Interviewer: A tyrosine in a target loop sits among several of the antibody's heavy-chain residues. It belongs to an S1 RNA-binding domain-containing protein from Spiroplasma.

The target sequence is: MIKNNDNSVDGNTTDNSMTDVIEENNTKPVSFSVNQEIEVTPTGFKEYGVFCDCGNGYTGLVHISRITTKFVKNVSEYFTIGKPFTAKVIEVHEKTKKLSLSTKEFDLESNNSQN

The starting antibody Fv is: VH: EVQLVQSGAEVKKPGASVKVSCKASGYTFTDDLLYWVRQAPGQGLEWIGEIDPELELTNFNEKFKSRATLTVDTSTSTAYLELSSLRSEDTAVYYCARIWGEHYWGQGTLVTVSS VL: DIQMTQSPSSLSASVGDRVTITCKASQNIYNRLAWFQQKPGKAPKGLIRSASDLESGVPSRFSGSGSGTDFTLTISSLQPEDFATYYCQQYLTESITFGQGTKVEIK

Predicted structure:
């Protein structure tokens, strides 16, 4: 575990340095932007898409129509709960902390394509 | 026995807003998308928008995006459509529906906009 | 948007007739096609999903076929309760769209 010696080393005050560093390190940007590529983690499947943890209290959905340019029969053929993947932000709902996501741009392969 | 029970008929003047409710029962409210569709007298079906009740993610027909708001109250298993800046062309029966999977439709809510 | 075109716009038929309604999509929608029935003053009622899968409680005289862009709803032996308007609807994309409807009338 690297204790980043913290930017406060030069000013070397502990008044709020650990708190500031912890807050900054533990706080991702509040806002996301349309077209941003982010890493998200699947948390659940629905017939119409995959629910994802996007960090910073945001939850996202990749709709089944946005998974790939191919026909998707089952969402679970493309994602594994707990395994991160990269998605593009299509829409940001800041008040509710929700994202509409797409993986259409990333040429995904079905988990079943190996067999 | 899935049921979608909507609020009663409304009569509004041009420029007003209307809020239609849709109370769901017989399934886990957050499991499926909820759609809003309208039908003007003697006309076909027109999609307004959809909401994911778990994430509260919305998607709208561009025609309505500036005037329509979709919300849910998961504690009462109720969805709401609010349509603002009403015009006489907005006179229609408004339906909530589950369409993904087996289809279930609310009974419809007549909204009449007249001067 | 994906345009859905039904044919015919209306038809007249007798009890016992075989009725065929077609629906054409402006692009490939695979099997993401549903059929609905609507009687005057009533909410739509689902008949078929995934182009050919009969919904629960729907009589077996109803059937759906097709994939890609061309789809068909067939009623093998028309019954008095089948006089209604029928709609096709695509759900390939988030922006769902409906056909304009086909009215089936008693001859």
């Amino acid at each position: 575990m690297i204790k980043n010696n913290d930017n406060s080393v030069d000013g070397n005050t502990t008044d709020n340095s650990m708190t500031d560093v912890i807050e900054e390190n533990n706080t991702k940007p509040v806002s996301f932007s349309v077209n941003q590529e982010i890493e998200v983690t699947p948390t659940g499947f629905k017939e119409y898409g995959v629910f994802c943890d996007c960090g910073n209290g945001y939850t996202g959905l990749v709709h089944i129509s946005r998974i790939t340019t191919k026909f998707v029969k089952n969402v679970s053929e493309y994602f594994t709960i707990g395994k991160p993947f990269t998605a593009k932000v299509i829409e940001v709902h800041e008040k509710t902390k929700k994202l509409s996501l797409s993986t259409k741009e990333f040429d995904l392969e079905s988990n079943n394509s190996q067999n | 026995e899935v049921q979608l029970v909507q609020s009663g008929a409304e009569v509004k003047k041009p420029g007003a807003s209307v809020k239609v409710s849709c109370k769901a029962s017989g399934y886990t409210f957050t499991d499926d998308l909820l759609y809003w569709v309208r039908q003007a007298p003697g006309q076909g079906l027109e999609w307004i928008g959809e909401i994911d009740p778990e994430l509260e993610l919305t998607n709208f027909n561009e025609k309505f995006k500036s005037r329509a708001t979709l919300t849910v109250d998961t504690s009462t298993s109720t969805a709401y459509l609010e349509l603002s800046s009403l015009r006489s062309e907005d006179t229609a029966v408004y339906y909530c529906a589950r369409i993904w999977g087996e289809h279930y439709w609310g009974q419809g809510t007549l909204v009449t906009v007249s001067s | 948007d994906i345009q859905m075109t039904q044919s015919p716009s209306s038809l007249s038929a007798s009890v016992g007739d075989r009725v065929t309604i077609t629906c054409k999509a402006s692009q490939n929608i695979y099997n993401r096609l549903a059929w609905f029935q609507q009687k005057p003053g009533k909410a739509p009622k689902g008949l078929i999903r995934s182009a050919s899968d009969l919904e629960s409680g729907v009589p077996s005289r109803f059937s759906g076929s097709g994939s890609g862009t061309d789809f068909t709803l067939t009623i093998s032996s028309l019954q008095p309760e089948d006089f209604a308007t029928y709609y096709c609807q695509q759900y390939l994309t988030e922006s769902i769209t409906f056909g304009q409807g086909t009215k089936v009338e008693i001859k």

How does the antibody meet that tyrosine?

Designer: With each chain numbered sequentially, it is target Y48, and heavy L33, D52 and W100 gather around it. CDR-H2 lies across nearby strands, while the light chain reaches target H63, R66 and F71. These structures and all effects on binding are computed estimates, with no measurement behind them.

Interviewer: What does heavy D32→N do in CDR-H1?

Designer: The candidate ranks level with the start. Both side chains only graze target Y48, so the charge seems to matter little. Heavy G101 adds a backbone hydrogen bond to target E47, without evident benefit. D32 stays.

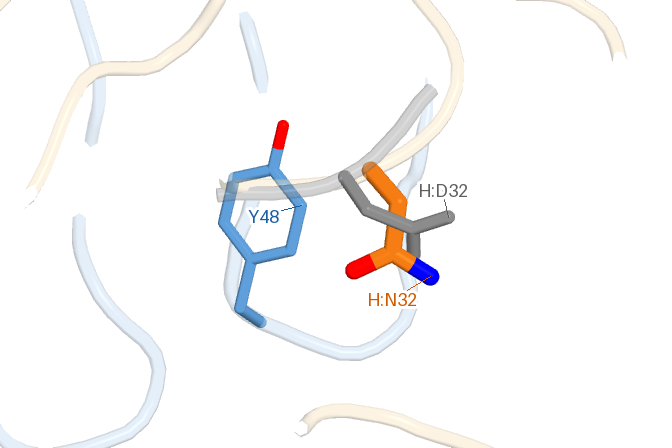
Heavy D32→N beside target Y48, with the old side chain gray, the new one orange and target residues blue. The close-ups each come from a single predicted structure, whose polar contacts are dashed; the text goes by what most predictions agree on, which may be fewer bonds.

Interviewer: And its neighbor, heavy L33→W?

Designer: The prediction hardly moves. Leucine rests against target Y48, and tryptophan does the same while extending to target L61. There appears to be room for the ring but no reward, so leucine remains.

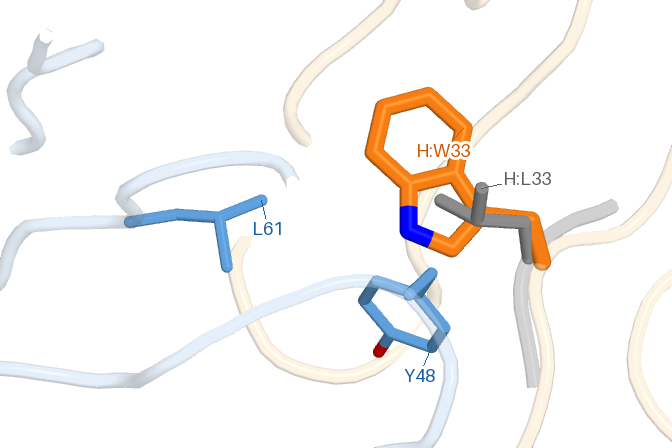
Heavy L33→W with target Y48 and L61.

Interviewer: What about heavy L57→S in CDR-H2?

Designer: It ranks worse and is dropped. Leucine lies against target L61, H93, K98 and L99. The serine candidate cannot be placed reliably, so its contacts are unknown, but a small polar group would plausibly leave that surface poorly covered.

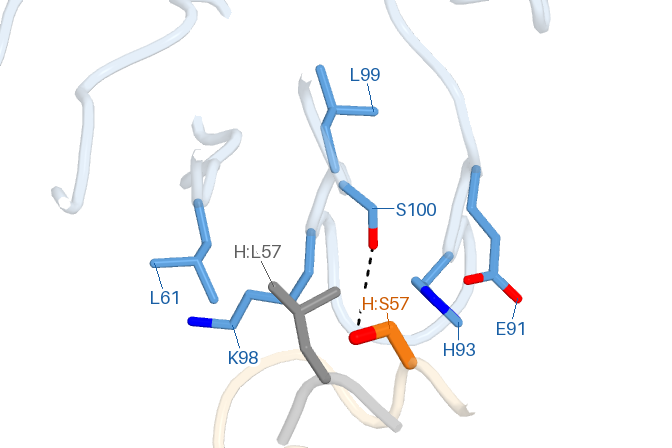
Heavy L57→S with target L61, H93, K98 and L99 among the residues drawn.

Interviewer: In the same loop, how does heavy L55→I fare?

Designer: It comes out ahead in the prediction and becomes the best design so far. Leucine touches target F51, G60, L61 and K98. Isoleucine keeps F51 and K98, trades the others for T59, and makes a backbone hydrogen bond to K98. Heavy framework K65 also gains a salt bridge to target E91. Branching nearer the backbone may seat this hydrophobic residue better on the strands.

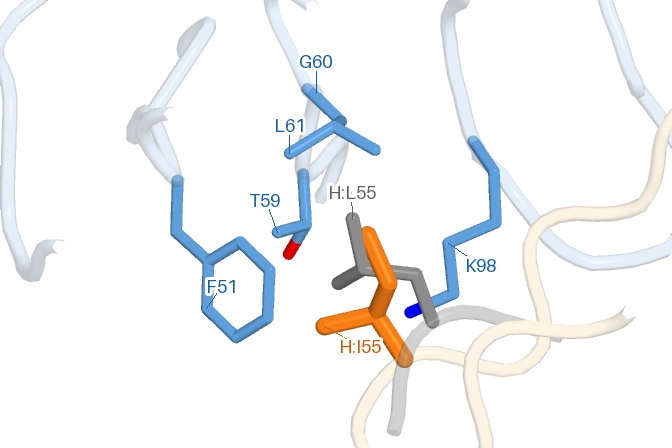
Heavy L55→I with target F51, T59, G60, L61 and K98.

Interviewer: With that in place, what about heavy D52→E?

Designer: This ranks better and is carried forward. Either acid hydrogen-bonds to target Y48 and sits against Y48 and F51, so the contacts don't explain the gain. The longer glutamate might reach the tyrosine more comfortably.

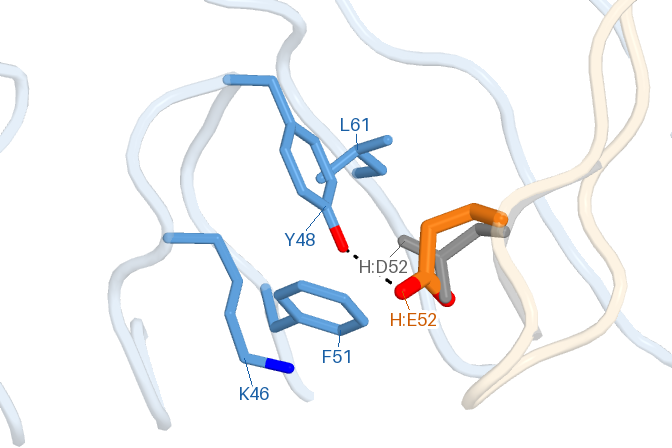
Heavy D52→E with target K46, Y48, F51 and L61.

Interviewer: Over in CDR-L3, what does light T93→N change?

Designer: Very little in the ranking. Threonine and asparagine are both small and polar, and both merely brush target H63 and S65. T93 is retained.

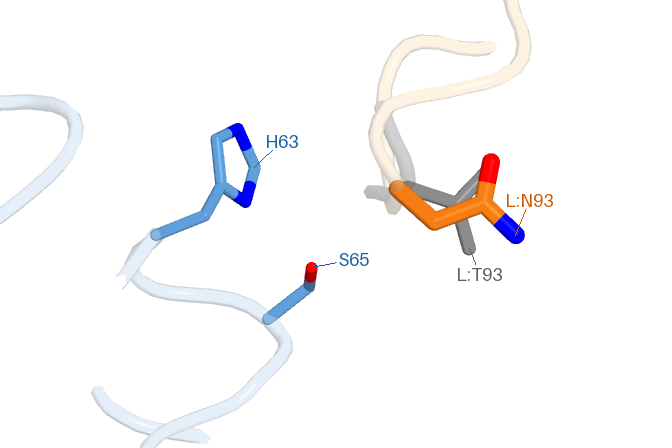
Light T93→N near target H63 and S65.

Interviewer: How about heavy L33→I?

Designer: It ties with the best design so far and isn't adopted. Isoleucine takes over leucine's contact with target Y48. Elsewhere, heavy L57 picks up target S100, while heavy K65 loses its bridge to target E91. Position 33 seems to accept varied hydrophobic shapes.

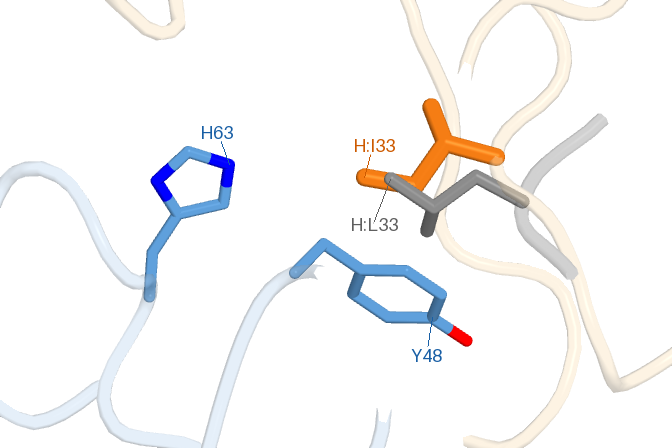
Heavy L33→I with target Y48 and H63.

Interviewer: What happens with light L92→Y in CDR-L3?

Designer: That candidate comes out ahead, making it the best design so far. Its own contacts don't show why, since tyrosine, like leucine, only skims target H63 and S65. However, light E94 now lies against target R66, and heavy D31 recovers a salt bridge to target K46 seen in the starting design. The effect could be an indirect shift in how the antibody sits.

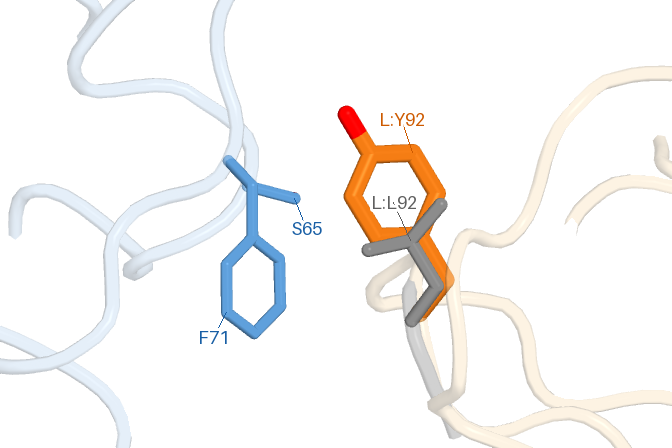
Light L92→Y with target S65 and F71.

Interviewer: And heavy W100→L in CDR-H3?

Designer: The prediction puts it behind, so tryptophan stays. Its broad ring spans target E47, Y48 and I64, whereas leucine reaches only Y48. Heavy L57 gains target L99, but light E94 stops lying against target R66. Leucine is probably too small to cover this patch.

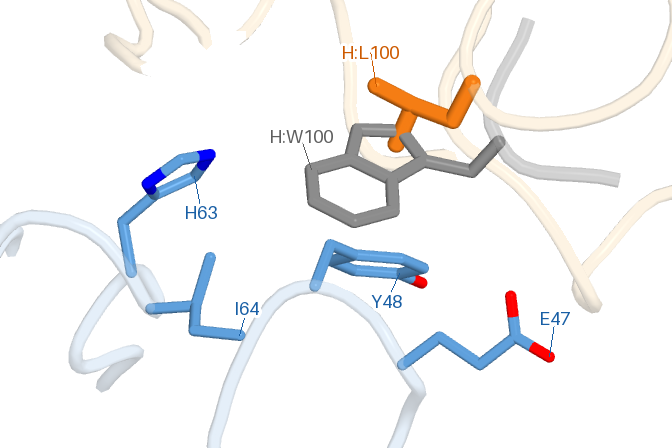
Heavy W100→L with target E47, Y48, H63 and I64.

Interviewer: What does reversing a charge with heavy E52→K do?

Designer: It ranks far worse and is discarded. Lysine touches target Y48 and L61 but gives up the hydrogen bond to Y48 and the contact with F51. Heavy E54 also loses its salt bridge to target K46, though they still touch, and light E94 loses its close fit against target R66. Both acids can accept a hydrogen bond from tyrosine, which lysine cannot, and its positive charge may be unwelcome near K46.

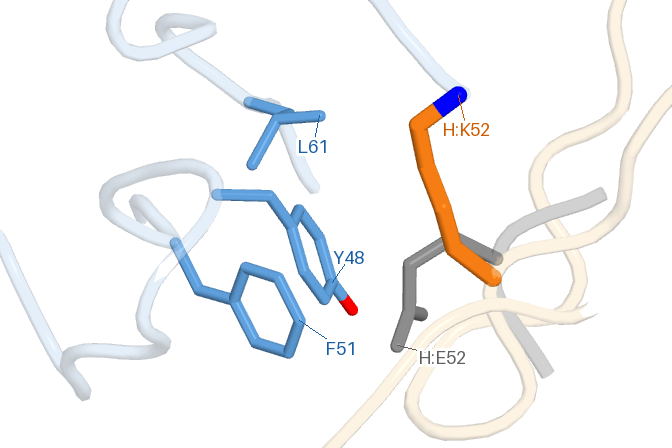
Heavy E52→K with target Y48, F51 and L61.

Interviewer: In CDR-L1, how does light R32→S turn out?

Designer: It falls far behind, and R32 is kept. Arginine lies against the ring of target F71 and hydrogen-bonds to the backbone of target V72. Serine makes no lasting contact, presumably because it is too short for either job.

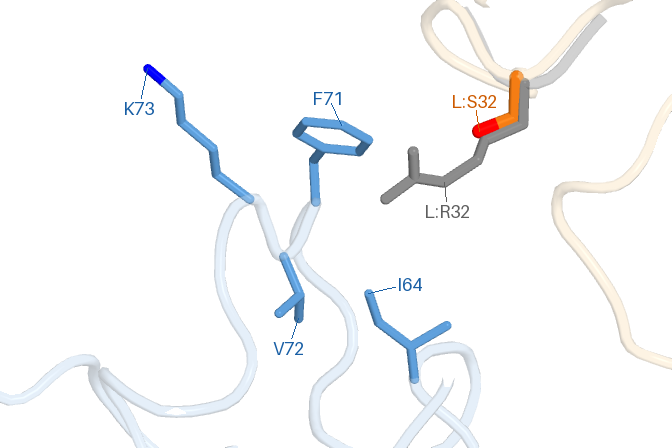
Light R32→S with target I64, F71, V72 and K73.

Interviewer: What about heavy I55→D?

Designer: It ranks far worse, so isoleucine remains. Aspartate forms a salt bridge with target K98 but lets go of F51 and T59. Heavy E54 loses target F51 too, heavy K65 loses its bridge to target E91, and light E94 fits less closely against target R66. New contacts from light N31 to target F71 and from the light Y92 backbone to target S65 don't compensate. Hydrophobic coverage here seems worth more than a charge pair.

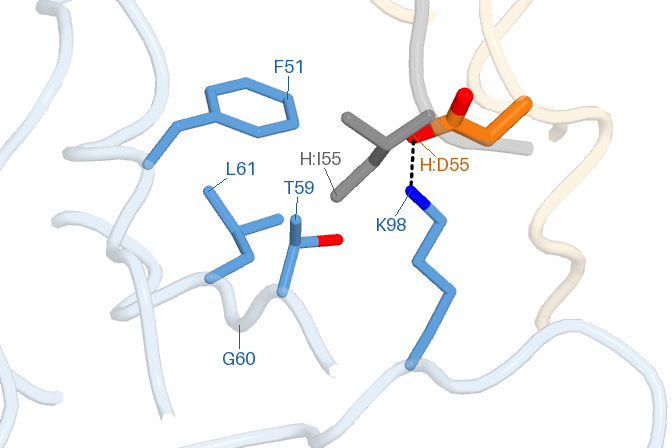
Heavy I55→D with target F51, T59, G60, L61 and K98.

Interviewer: How does heavy D32→N behave in the best design so far?

Designer: Again it ranks about even and is left out. Either residue just grazes target Y48. The bridge from heavy D31 to target K46 and the close fit of light E94 against target R66 disappear, suggesting that neither is decisive.

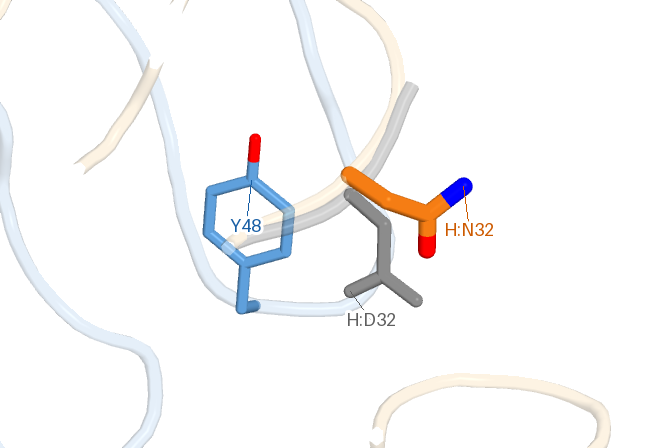
Heavy D32→N near target Y48.

Interviewer: And light E94→L in CDR-L3?

Designer: This one comes out behind and is set aside. Leucine still touches target H63 and R66 but cannot form glutamate's salt bridge with R66, which is the likely cost. Meanwhile, target K46 switches a salt bridge from heavy D31 to heavy E52.

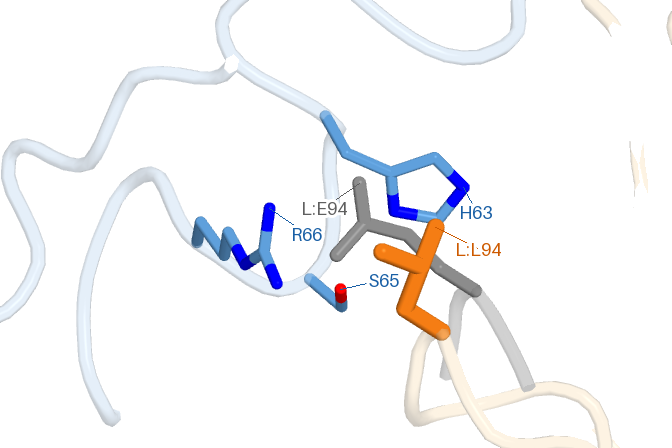
Light E94→L with target H63, S65 and R66.

Interviewer: What comes of heavy E102→Q in CDR-H3?

Designer: The ranking is essentially unchanged, and E102 stays. Neither side chain holds a contact with the target, so the charge has no obvious partner to lose. Light N31 gains a contact with target F71, to little effect.

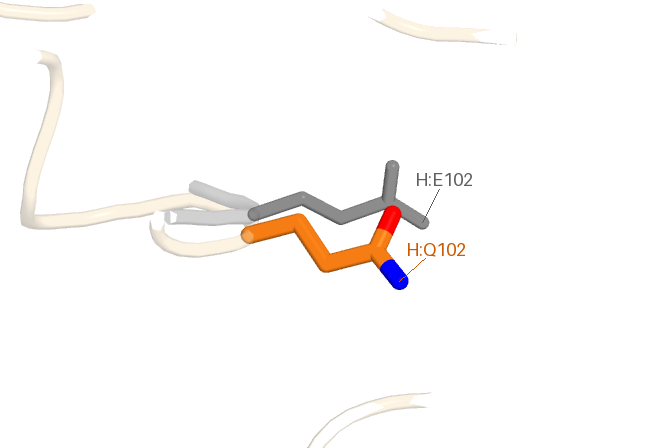
Heavy E102→Q, with no target residue near enough to draw.

Interviewer: How does light Y30→R do in CDR-L1?

Designer: It lands far behind and is rejected. Both residues touch target F71 and hydrogen-bond to the backbone of target T69. Only the close fit of light E94 against target R66 goes, so the contacts don't explain such a drop. Perhaps F71 prefers an aromatic partner here, or another positive charge suits this lysine-bearing loop poorly.

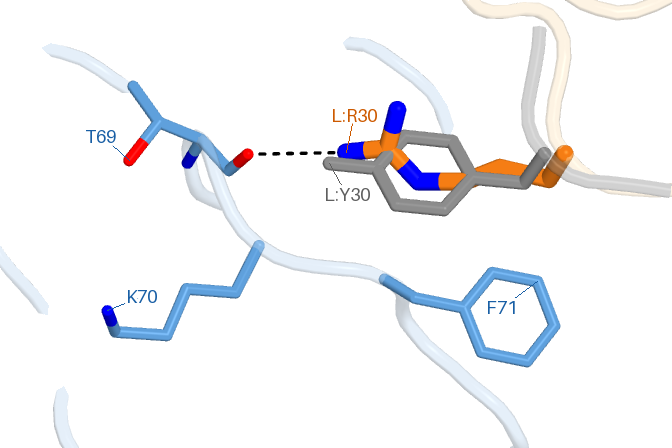
Light Y30→R with target T69, K70 and F71.

Interviewer: And heavy E54→W in CDR-H2?

Designer: It ranks worse, so glutamate stays. Tryptophan keeps the contact with target F51 but loses the salt bridge to target K46, and the backbone hydrogen bond from heavy T30 to K46 also goes. Extra bulk apparently cannot replace those polar links.

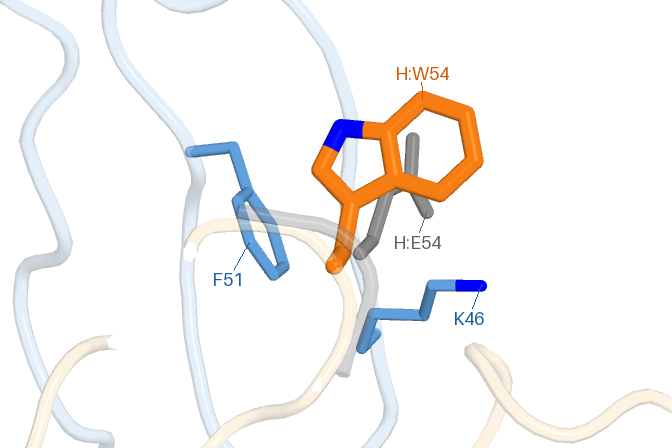
Heavy E54→W with target K46 and F51.

Interviewer: Which design is best overall?

Designer: The one carrying heavy D52→E + heavy L55→I + light L92→Y. It ranks far better than the start, with moderate confidence in its predicted interface.

Its sequence is: VH: EVQLVQSGAEVKKPGASVKVSCKASGYTFTDDLLYWVRQAPGQGLEWIGEIEPEIELTNFNEKFKSRATLTVDTSTSTAYLELSSLRSEDTAVYYCARIWGEHYWGQGTLVTVSS VL: DIQMTQSPSSLSASVGDRVTITCKASQNIYNRLAWFQQKPGKAPKGLIRSASDLESGVPSRFSGSGSGTDFTLTISSLQPEDFATYYCQQYYTESITFGQGTKVEIK

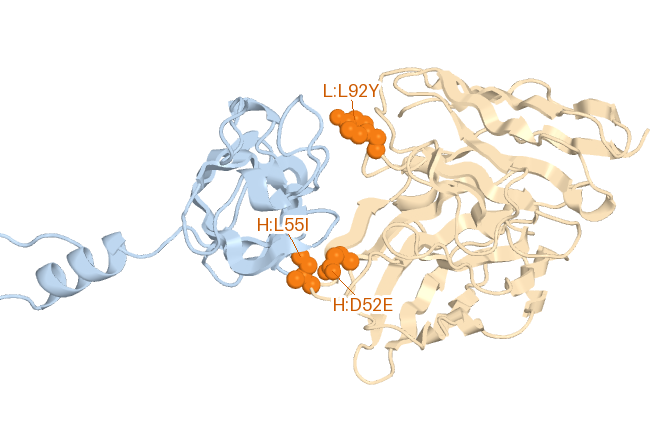
The final complex, with the target pale blue, the binder pale orange and side chains that differ from the start as orange spheres.

Interviewer: So what does this target want from a binder?

Designer: The predictions favor hydrophobic coverage bordered by well-placed acids. On the heavy chain, that means isoleucine at 55 against target F51, T59 and K98, leucine at 57 against target L61 and H93, and tryptophan at 100 across target E47, Y48 and I64. Glutamate suits heavy 52 for its hydrogen bond to target Y48, and heavy 54 and light 94 for their salt bridges to target K46 and R66, respectively.

Around target F71, they favor light Y30 and R32, which also reach the loop's backbone. Tyrosine is preferred at light 92, for unclear reasons. Heavy 33 accepts several hydrophobic residues, and heavy 32, heavy 102 and light 93 tolerate the conservative swaps tried.

The predictions argue against shrinking heavy 57, heavy 100 or light 32, and against making heavy 54 or light 94 hydrophobic. They also disfavor a positive charge at heavy 52 or light 30, and an acid at heavy 55, even one that gains a salt bridge.